# An antibody Fv against a bacterial 8-oxo-dGTP diphosphatase

The starting design is an antibody Fv that sits across loops and helices of its target, a bacterial 8-oxo-dGTP diphosphatase. Every structure here, and every gain, loss or tie, is computed rather than measured.

Target: MLPIIVTAAILREGETVLITRRPLQSKHGGLWEFPGGKLDPNETPQEGLRRELREELGIDSEVGDIFEVVYFRYPQTPVLILAYECRHLDGVIQNIEVSEHRWVPVTELHRYDILPADAPIIARLQR

Starting design: VH: QVQLVQSGAELKKPGSSVKVSCKASGYNFNDLNINWVKQAPGQGLEWIGRILPISANTHYNQDFKDKATLTVDKSTNTAYMELSSLRSEDTAVYYCARGMLFTLDDWGQGTLVTVSS VL: DIQMTQSPSTLSASVGDRVTITCKASENIYPFLSWYQQKPGKAPKLLIYGASSLHTGVPSRFSGSGSGTDFTLTISSLQPDDFATYYCGQAYYEPGTFGQGTKVEVK

The two are predicted to dock like this:
Amino acid sequence: MLPIIVTAAILREGETVLITRRPLQSKHGGLWEFPGGKLDPNETPQEGLRRELREELGIDSEVGDIFEVVYFRYPQTPVLILAYECRHLDGVIQNIEVSEHRWVPVTELHRYDILPADAPIIARLQR
Amino acid sequence: QVQLVQSGAELKKPGSSVKVSCKASGYNFNDLNINWVKQAPGQGLEWIGRILPISANTHYNQDFKDKATLTVDKSTNTAYMELSSLRSEDTAVYYCARGMLFTLDDWGQGTLVTVSS
Amino acid sequence: DIQMTQSPSTLSASVGDRVTITCKASENIYPFLSWYQQKPGKAPKLLIYGASSLHTGVPSRFSGSGSGTDFTLTISSLQPDDFATYYCGQAYYEPGTFGQGTKVEVK
Repeated sequence: MLPIIVTAAILREGETVLITRRPLQSKHGGLWEFPGGKLDPNETPQEGLRRELREELGIDSEVGDIFEVVYFRYPQTPVLILAYECRHLDGVIQNIEVSEHRWVPVTELHRYDILPADAPIIARLQR
Repeated sequence: QVQLVQSGAELKKPGSSVKVSCKASGYNFNDLNINWVKQAPGQGLEWIGRILPISANTHYNQDFKDKATLTVDKSTNTAYMELSSLRSEDTAVYYCARGMLFTLDDWGQGTLVTVSS
Repeated sequence: DIQMTQSPSTLSASVGDRVTITCKASENIYPFLSWYQQKPGKAPKLLIYGASSLHTGVPSRFSGSGSGTDFTLTISSLQPDDFATYYCGQAYYEPGTFGQGTKVEVK
């Protein structure tokens, strides 16, 4: 079965990265993840990630190099996560489609209940 | 300082039920899962399930989904596990534990549940 | 389910010995493996998370290594307080699962 393509953003501020909390009433509600989402038809991963950051957080961003690729097997469908280095360009971060956002020191990420599919990104950040 | 304090030992007859409590302190109870772990006499550790207090979302080991029910009371920072239709093989020490990223970092002292005819 | 296989099941050692315990996961769990210590009548205690990170208050004679499927716990110089049963555990894939345990006992 081909995986669903999902994008994720590594947004940095000093030694911190941005994580977002899923809406409490949603699937996996209350868990944390790197901001991003499913790729729409006819867009590049970079275009999709910029769109998701605007939709979820109300910010404009620059999408840089690929940081990590994660394959994760959910019972229903596997996902392939394309995690990109990103830079915040414009806009004040707002919780539009997320319940919370937080700038977290890379060394403290283990204190958060992160979605398993995003967790290998943490392992890479801490290398 | 994180603490998880469990209710005392229970002696139960087959067919009855038991509700074990786990009172948490020293951190934001709503933010992290409470996990439950079984250890039968002389045996290893077996994960039962977890509950995230802020949402009350539960996840169960399939082996326990008809045995255990996990709940929380956010007003008292207390998690509960109810075991139903008790049998002799349910005799074990039951632990609650706080979950972080894939890790059980603080454990309660354990509650011995003995099921005897 | 992810099977966690520990070796050895029992280990006899003396104070001062270097002790090595291995844990093998049936599938890739990246570095998301924890080591726990349990003494009779007591709750398990976290020693190492993320395969190699020492939990707060754990003596530096404990170390962990590995990633993927093969993991190792090492005690560089065994102390009297270290005679206990050790478990590896993972929760990257649910259900969370533990190794069967390794009892470290006096030689």

Binder residues carry H: (heavy) or L: (light) and are numbered sequentially along each chain; target residues have no prefix. CDR-H1 reaches R21 and D113, while CDR-H2 lies against L24 and G30. CDR-H3 covers a largely nonpolar surface from H110 to I122, and the light chain rings it with aromatic side chains. Each step mutates the parent sequence, the best design so far.

## The loop around G29 and the patch around P116

Step 1. H:N33 hydrogen-bonds to D113, and H:N57 grazes L24 and G29. What follows from N to T at position H:33 and N to Q at position H:57?

Prediction: The variant is a better predicted binder and becomes the parent sequence. H:T33 only brushes D113, but H:Q57 hydrogen-bonds to the backbone of S26, H28 and G29. Glutamine's extra methylene plausibly brings its amide within reach of the loop, though neither mutation is tested alone.

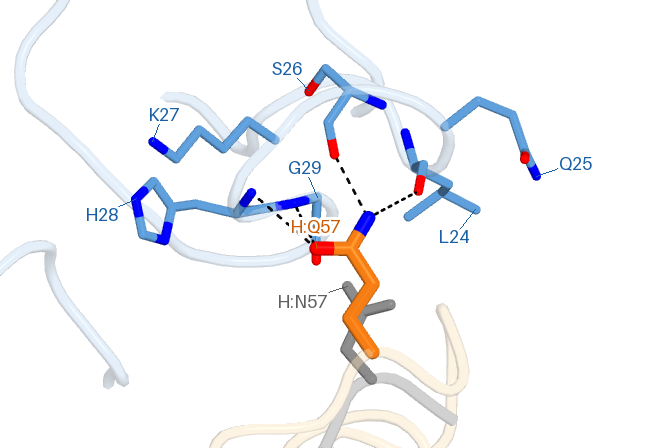
N to Q at position H:57 beside L24 through G29, with the old side chain gray, the new one orange and target residues blue. Dashes in these pictures mark polar contacts in a single prediction; the description keeps to bonds found in a majority of the models.

Step 2. H:M100 rests against H110 and R111. H:Y92 touches F72, P116, A119 and P120 and hydrogen-bonds to the P116 backbone. What about M to R at position H:100 with Y to L at position L:92?

Prediction: Computed binding is about level, so the parent sequence stays. H:R100 adds a hydrogen bond to the H110 backbone, while L:L92 keeps only P116 and A119. Gains and losses may cancel.

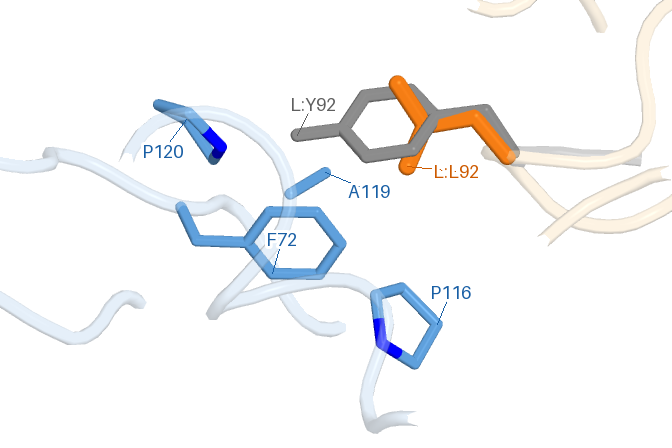
Y to L at position L:92, with F72, P116, A119 and P120.

Step 3. H:L52 touches G30, and H:M100 still meets H110 and R111. How does L to V at position H:52 fare with M to R at position H:100?

Prediction: Predicted affinity is higher, and both mutations carry forward. H:V52 contacts G30 and L31, and H:T33 gains a hydrogen bond to D113. H:R100 keeps methionine's partners despite the like charge of R111, and the backbone bond of H:L101 moves from H110 to Y112. The shorter valine may let the heavy chain settle more snugly.

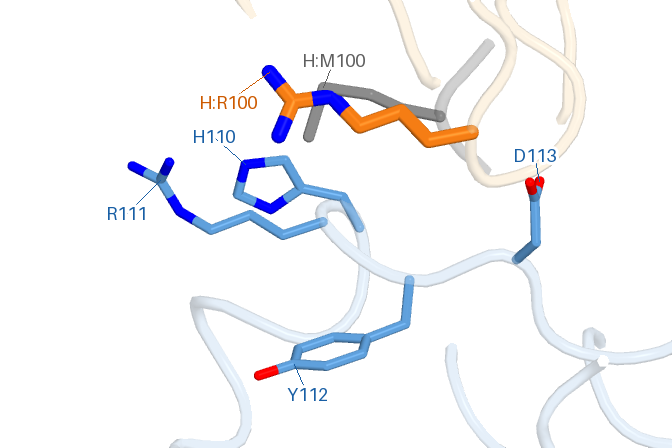
M to R at position H:100, with H110 through D113.

Step 4. H:V52 meets G30 and L31, L:Y92 covers the P116 patch, and L:Y93 touches F72. What comes of V to A at position H:52, Y to K at position L:92 and Y to P at position L:93?

Prediction: Computed binding goes down sharply, and the variant is dropped. No reliable pose emerges, so contacts cannot explain the loss. Lysine may suit the nonpolar patch poorly, and proline could distort CDR-L3.

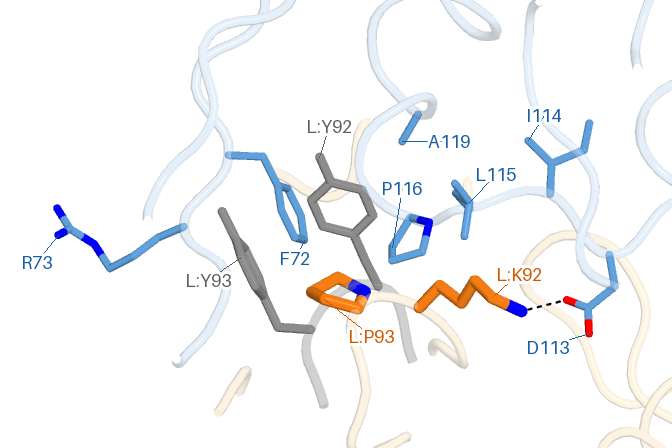
Y to K at position L:92 and Y to P at position L:93, near F72, P116 and A119.

## Around R21, D113 and H28

Step 5. H:D31 lightly touches R21, H:L32 skims R111 and D113, and H:G99 grazes D113. What happens with D to K at position H:31, L to I at position H:32 and G to K at position H:99?

Prediction: This is a far poorer predicted binder and is not kept. It cannot be placed on the target with confidence. Repulsion between H:K31 and R21 is one possible cause.

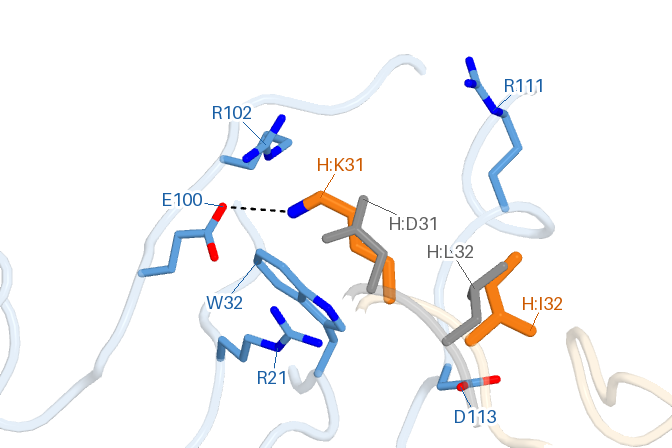
D to K at position H:31 and L to I at position H:32, near R21, R102, R111 and D113.

Step 6. H:S55 nestles against L24 and G29, hydrogen-bonding to the G29 backbone, while H:H59 brushes H28. What about S to Q at position H:55 and H to N at position H:59?

Prediction: Predicted affinity is much lower, and the parent sequence stands. The pose is too uncertain to read, but glutamine may be too long for the space serine fills.

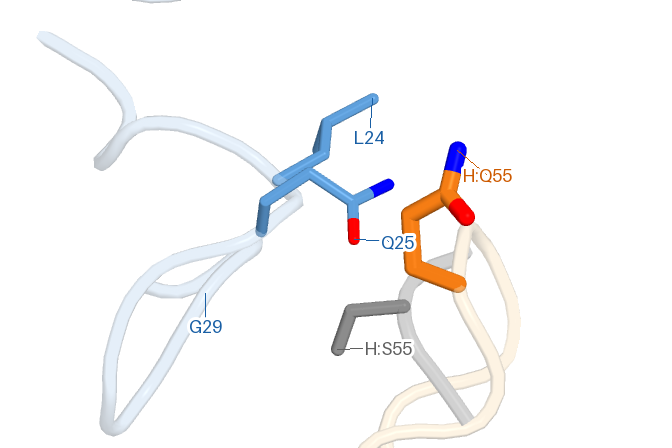
S to Q at position H:55, with L24, Q25 and G29.

## CDR-H3 and the light-chain flank

Step 7. H:G99 grazes D113, H:R100 lies against H110 and R111, and L:Y30 covers P120. What follows from G to L at position H:99, R to E at position H:100 and Y to V at position L:30?

Prediction: The variant is far inferior by the score and is discarded. H:L99 and L:V30 make no lasting contact, and H:E100 keeps only H110, despite a charge complementary to R111. H:D31 gains salt bridges, but H:T33 and H:L101 lose their hydrogen bonds to D113 and Y112, suggesting a shifted interface.

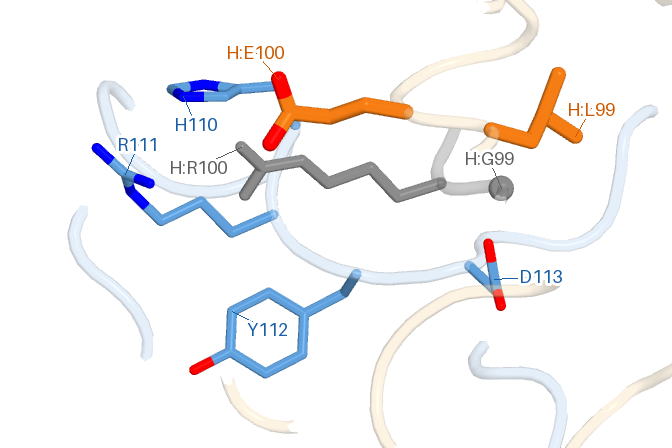
R to E at position H:100 and G to L at position H:99, with H110 through D113.

Step 8. L:S53 and L:G96 have no stable target contact, while L:Y92 spans F72, P116, A119 and P120. How do S to N at position L:53, Y to L at position L:92 and G to F at position L:96 fare?

Prediction: Computed binding goes up, and all three join the parent sequence. L:L92 retains P116 and A119, while L:N53 and L:F96 have no steady partner. H:L101 gains L109 and H:R100 bonds to the H110 backbone, although the L:E27 salt bridge to R73 and the L:Y49 hydrogen bond to H110 vanish. The mutated residues' contacts do not explain the gain; an indirect adjustment of CDR-H3 might.

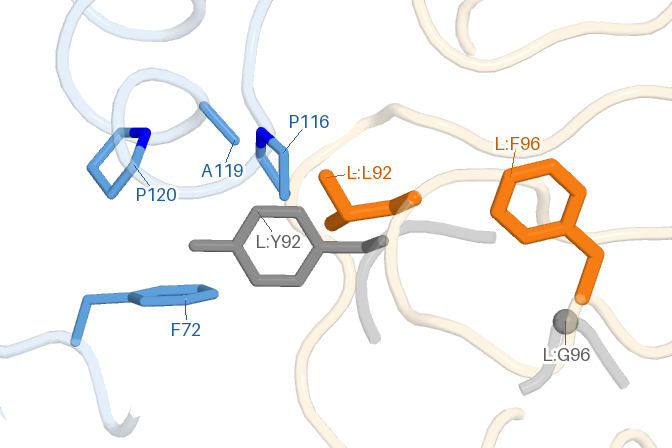
Y to L at position L:92 and G to F at position L:96, with F72, P116, A119 and P120.

Step 9. H:N30 has a backbone hydrogen bond with R21, H:G99 skims D113, and L:A91 has no steady partner. What comes of N to D at position H:30, G to L at position H:99 and A to G at position L:91?

Prediction: Predicted affinity is lower, so none is kept. The mutated positions keep their contact patterns, but H:R100 loses its hold on H110. Leucine may displace this neighbor.

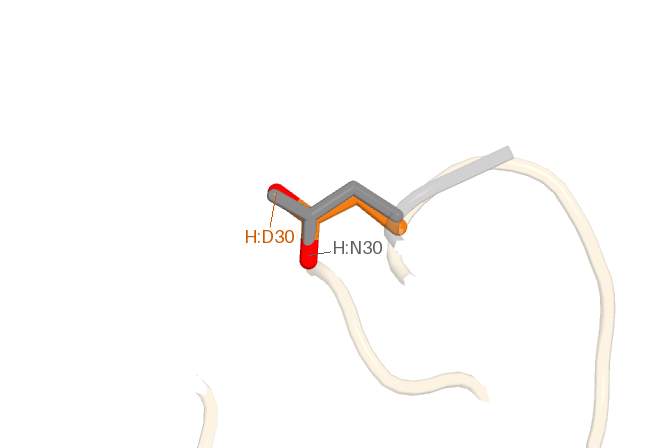
N to D at position H:30, with no target residue near enough to draw.

## The stretch from H110 to D113

Step 10. H:T33 hydrogen-bonds to D113, H:Q57 grips the loop backbone around H28, and H:G99 brushes D113. What about T to N at position H:33, Q to N at position H:57 and G to K at position H:99?

Prediction: Computed binding goes down steeply, leaving the parent sequence in place. H:N33 still bonds to D113, and H:K99 takes over the D113 salt bridge from H:R50. However, H:N57 and H:V52 let go of the loop, which supports the idea that glutamine's reach matters.

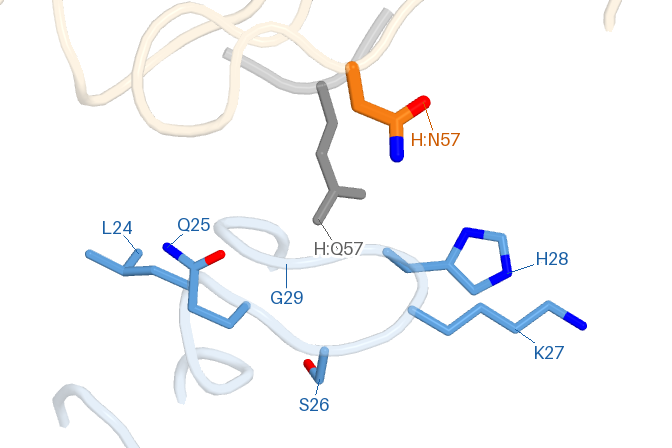
Q to N at position H:57, with L24 through G29.

Step 11. H:T33 engages D113, and H:R100 leans on H110 and R111. What happens with T to R at position H:33 and R to N at position H:100?

Prediction: The result is a much poorer predicted binder and is set aside. H:R33 forms a salt bridge with D113, but H:R50 loses its own. H:N100 keeps the hydrogen bond to the H110 backbone without the packing, probably because it is too short.

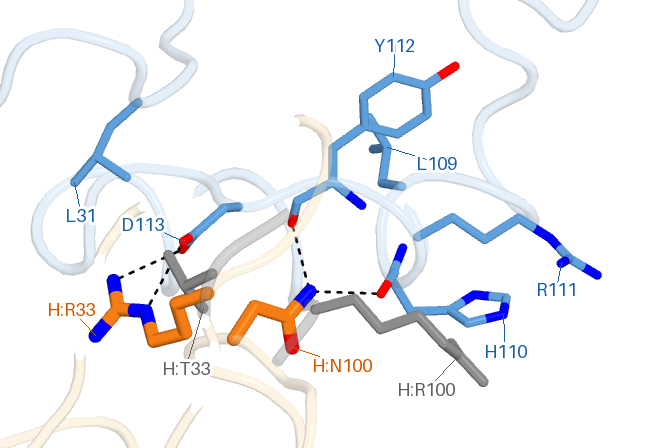
R to N at position H:100 and T to R at position H:33, near H110, R111 and D113.

Step 12. H:L32 skims R111 through D113, H:R100 meets H110 and R111, and H:L101 sits among L109, H110, I114 and I122. What follows from L to G at position H:32, R to Q at position H:100 and L to V at position H:101?

Prediction: Predicted affinity is far lower, and nothing carries forward. H:G32 loses contact and H:Q100 holds only R111. H:V101 makes backbone hydrogen bonds but no longer reaches L109 or I122, so it may underfill this nonpolar site.

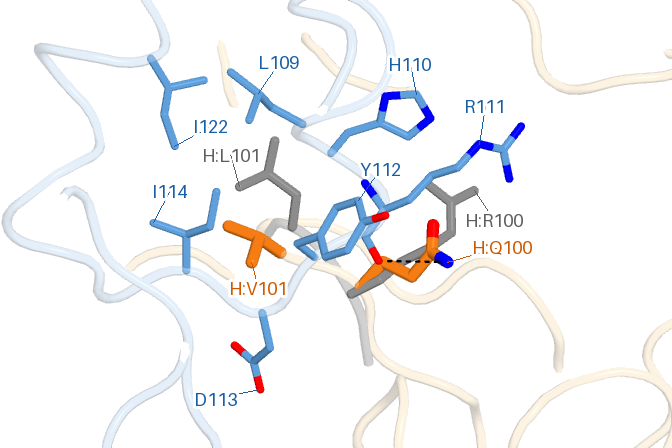
L to V at position H:101 and R to Q at position H:100, with L109 through I114 and I122.

## Contacts with G30, D113 and F72

Step 13. H:V52 touches G30 and L31, and H:G99 grazes D113. How do V to I at position H:52 and G to K at position H:99 fare?

Prediction: The variant roughly ties by the score, and the parent sequence stays. H:I52 adds H28, while H:K99 again replaces H:R50 at D113, apparently an even trade. Lysine here is therefore unlikely to explain steps 5 and 10 by itself.

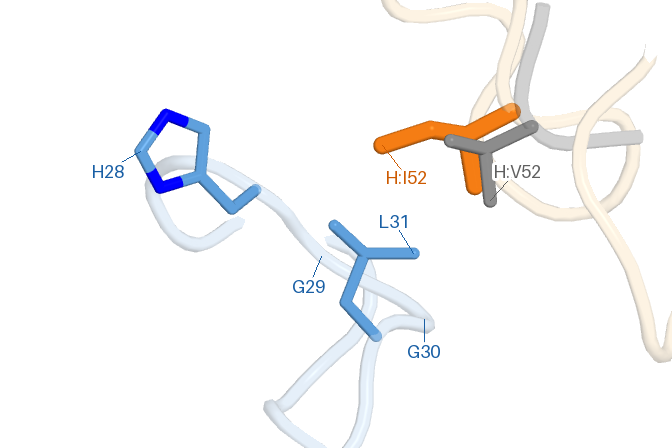
V to I at position H:52, with H28 through L31.

Step 14. H:R50 forms a salt bridge with D113, and L:Y93 lies against F72 and P116. What about R to N at position H:50 and Y to G at position L:93?

Prediction: Computed binding hardly changes, and the mutations are not adopted. Both positions lose their target contacts, which suggests that these are dispensable.

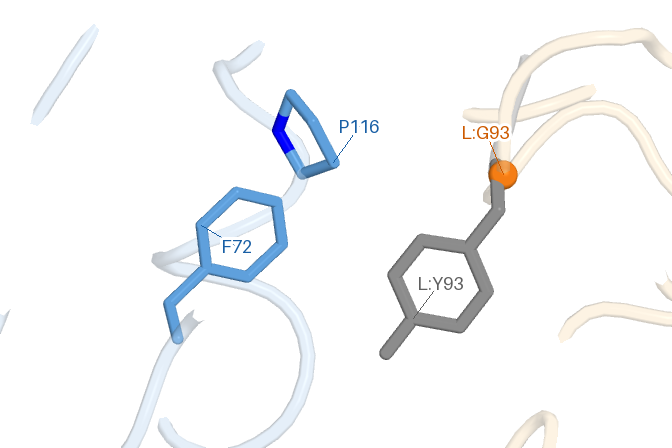
Y to G at position L:93, with F72 and P116.

## The whole interface

The best design comes from step 8 and is a far better predicted binder than the start. It carries H:T33, H:V52, H:Q57, H:R100, L:N53, L:L92 and L:F96.

Final design: VH: QVQLVQSGAELKKPGSSVKVSCKASGYNFNDLTINWVKQAPGQGLEWIGRIVPISAQTHYNQDFKDKATLTVDKSTNTAYMELSSLRSEDTAVYYCARGRLFTLDDWGQGTLVTVSS VL: DIQMTQSPSTLSASVGDRVTITCKASENIYPFLSWYQQKPGKAPKLLIYGASNLHTGVPSRFSGSGSGTDFTLTISSLQPDDFATYYCGQALYEPFTFGQGTKVEVK

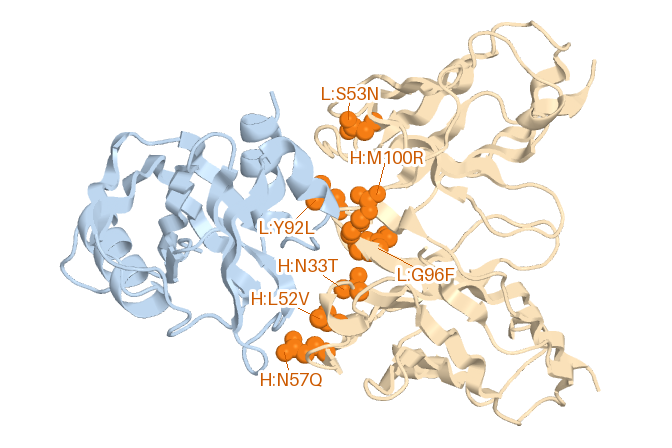
The final complex, with the target pale blue, the binder pale orange and side chains that differ from the start as orange spheres.

Because the mutations come in groups, preferences at single positions remain inferences. At the loop from L24 to L31, the predictions favor a long amide at H:57 to reach the backbone, a small polar residue at H:55 and valine or isoleucine at H:52. From L109 to A123, they favor a long side chain such as arginine at H:100, leucine at H:101 and threonine at H:33 beside D113. Aromatic H:F102, L:Y30 and L:F32 cover the nonpolar surface, although only L:Y30 is ever varied, and leucine suffices at L:92.

The predictions disfavor variants that shorten H:57, H:100 or H:101, put leucine at H:99, or place lysine at H:31 or L:92. New salt bridges to R21 or D113 accompany no improvement, so this target appears to reward nonpolar fit and hydrogen bonds to its backbone more than added charge pairs.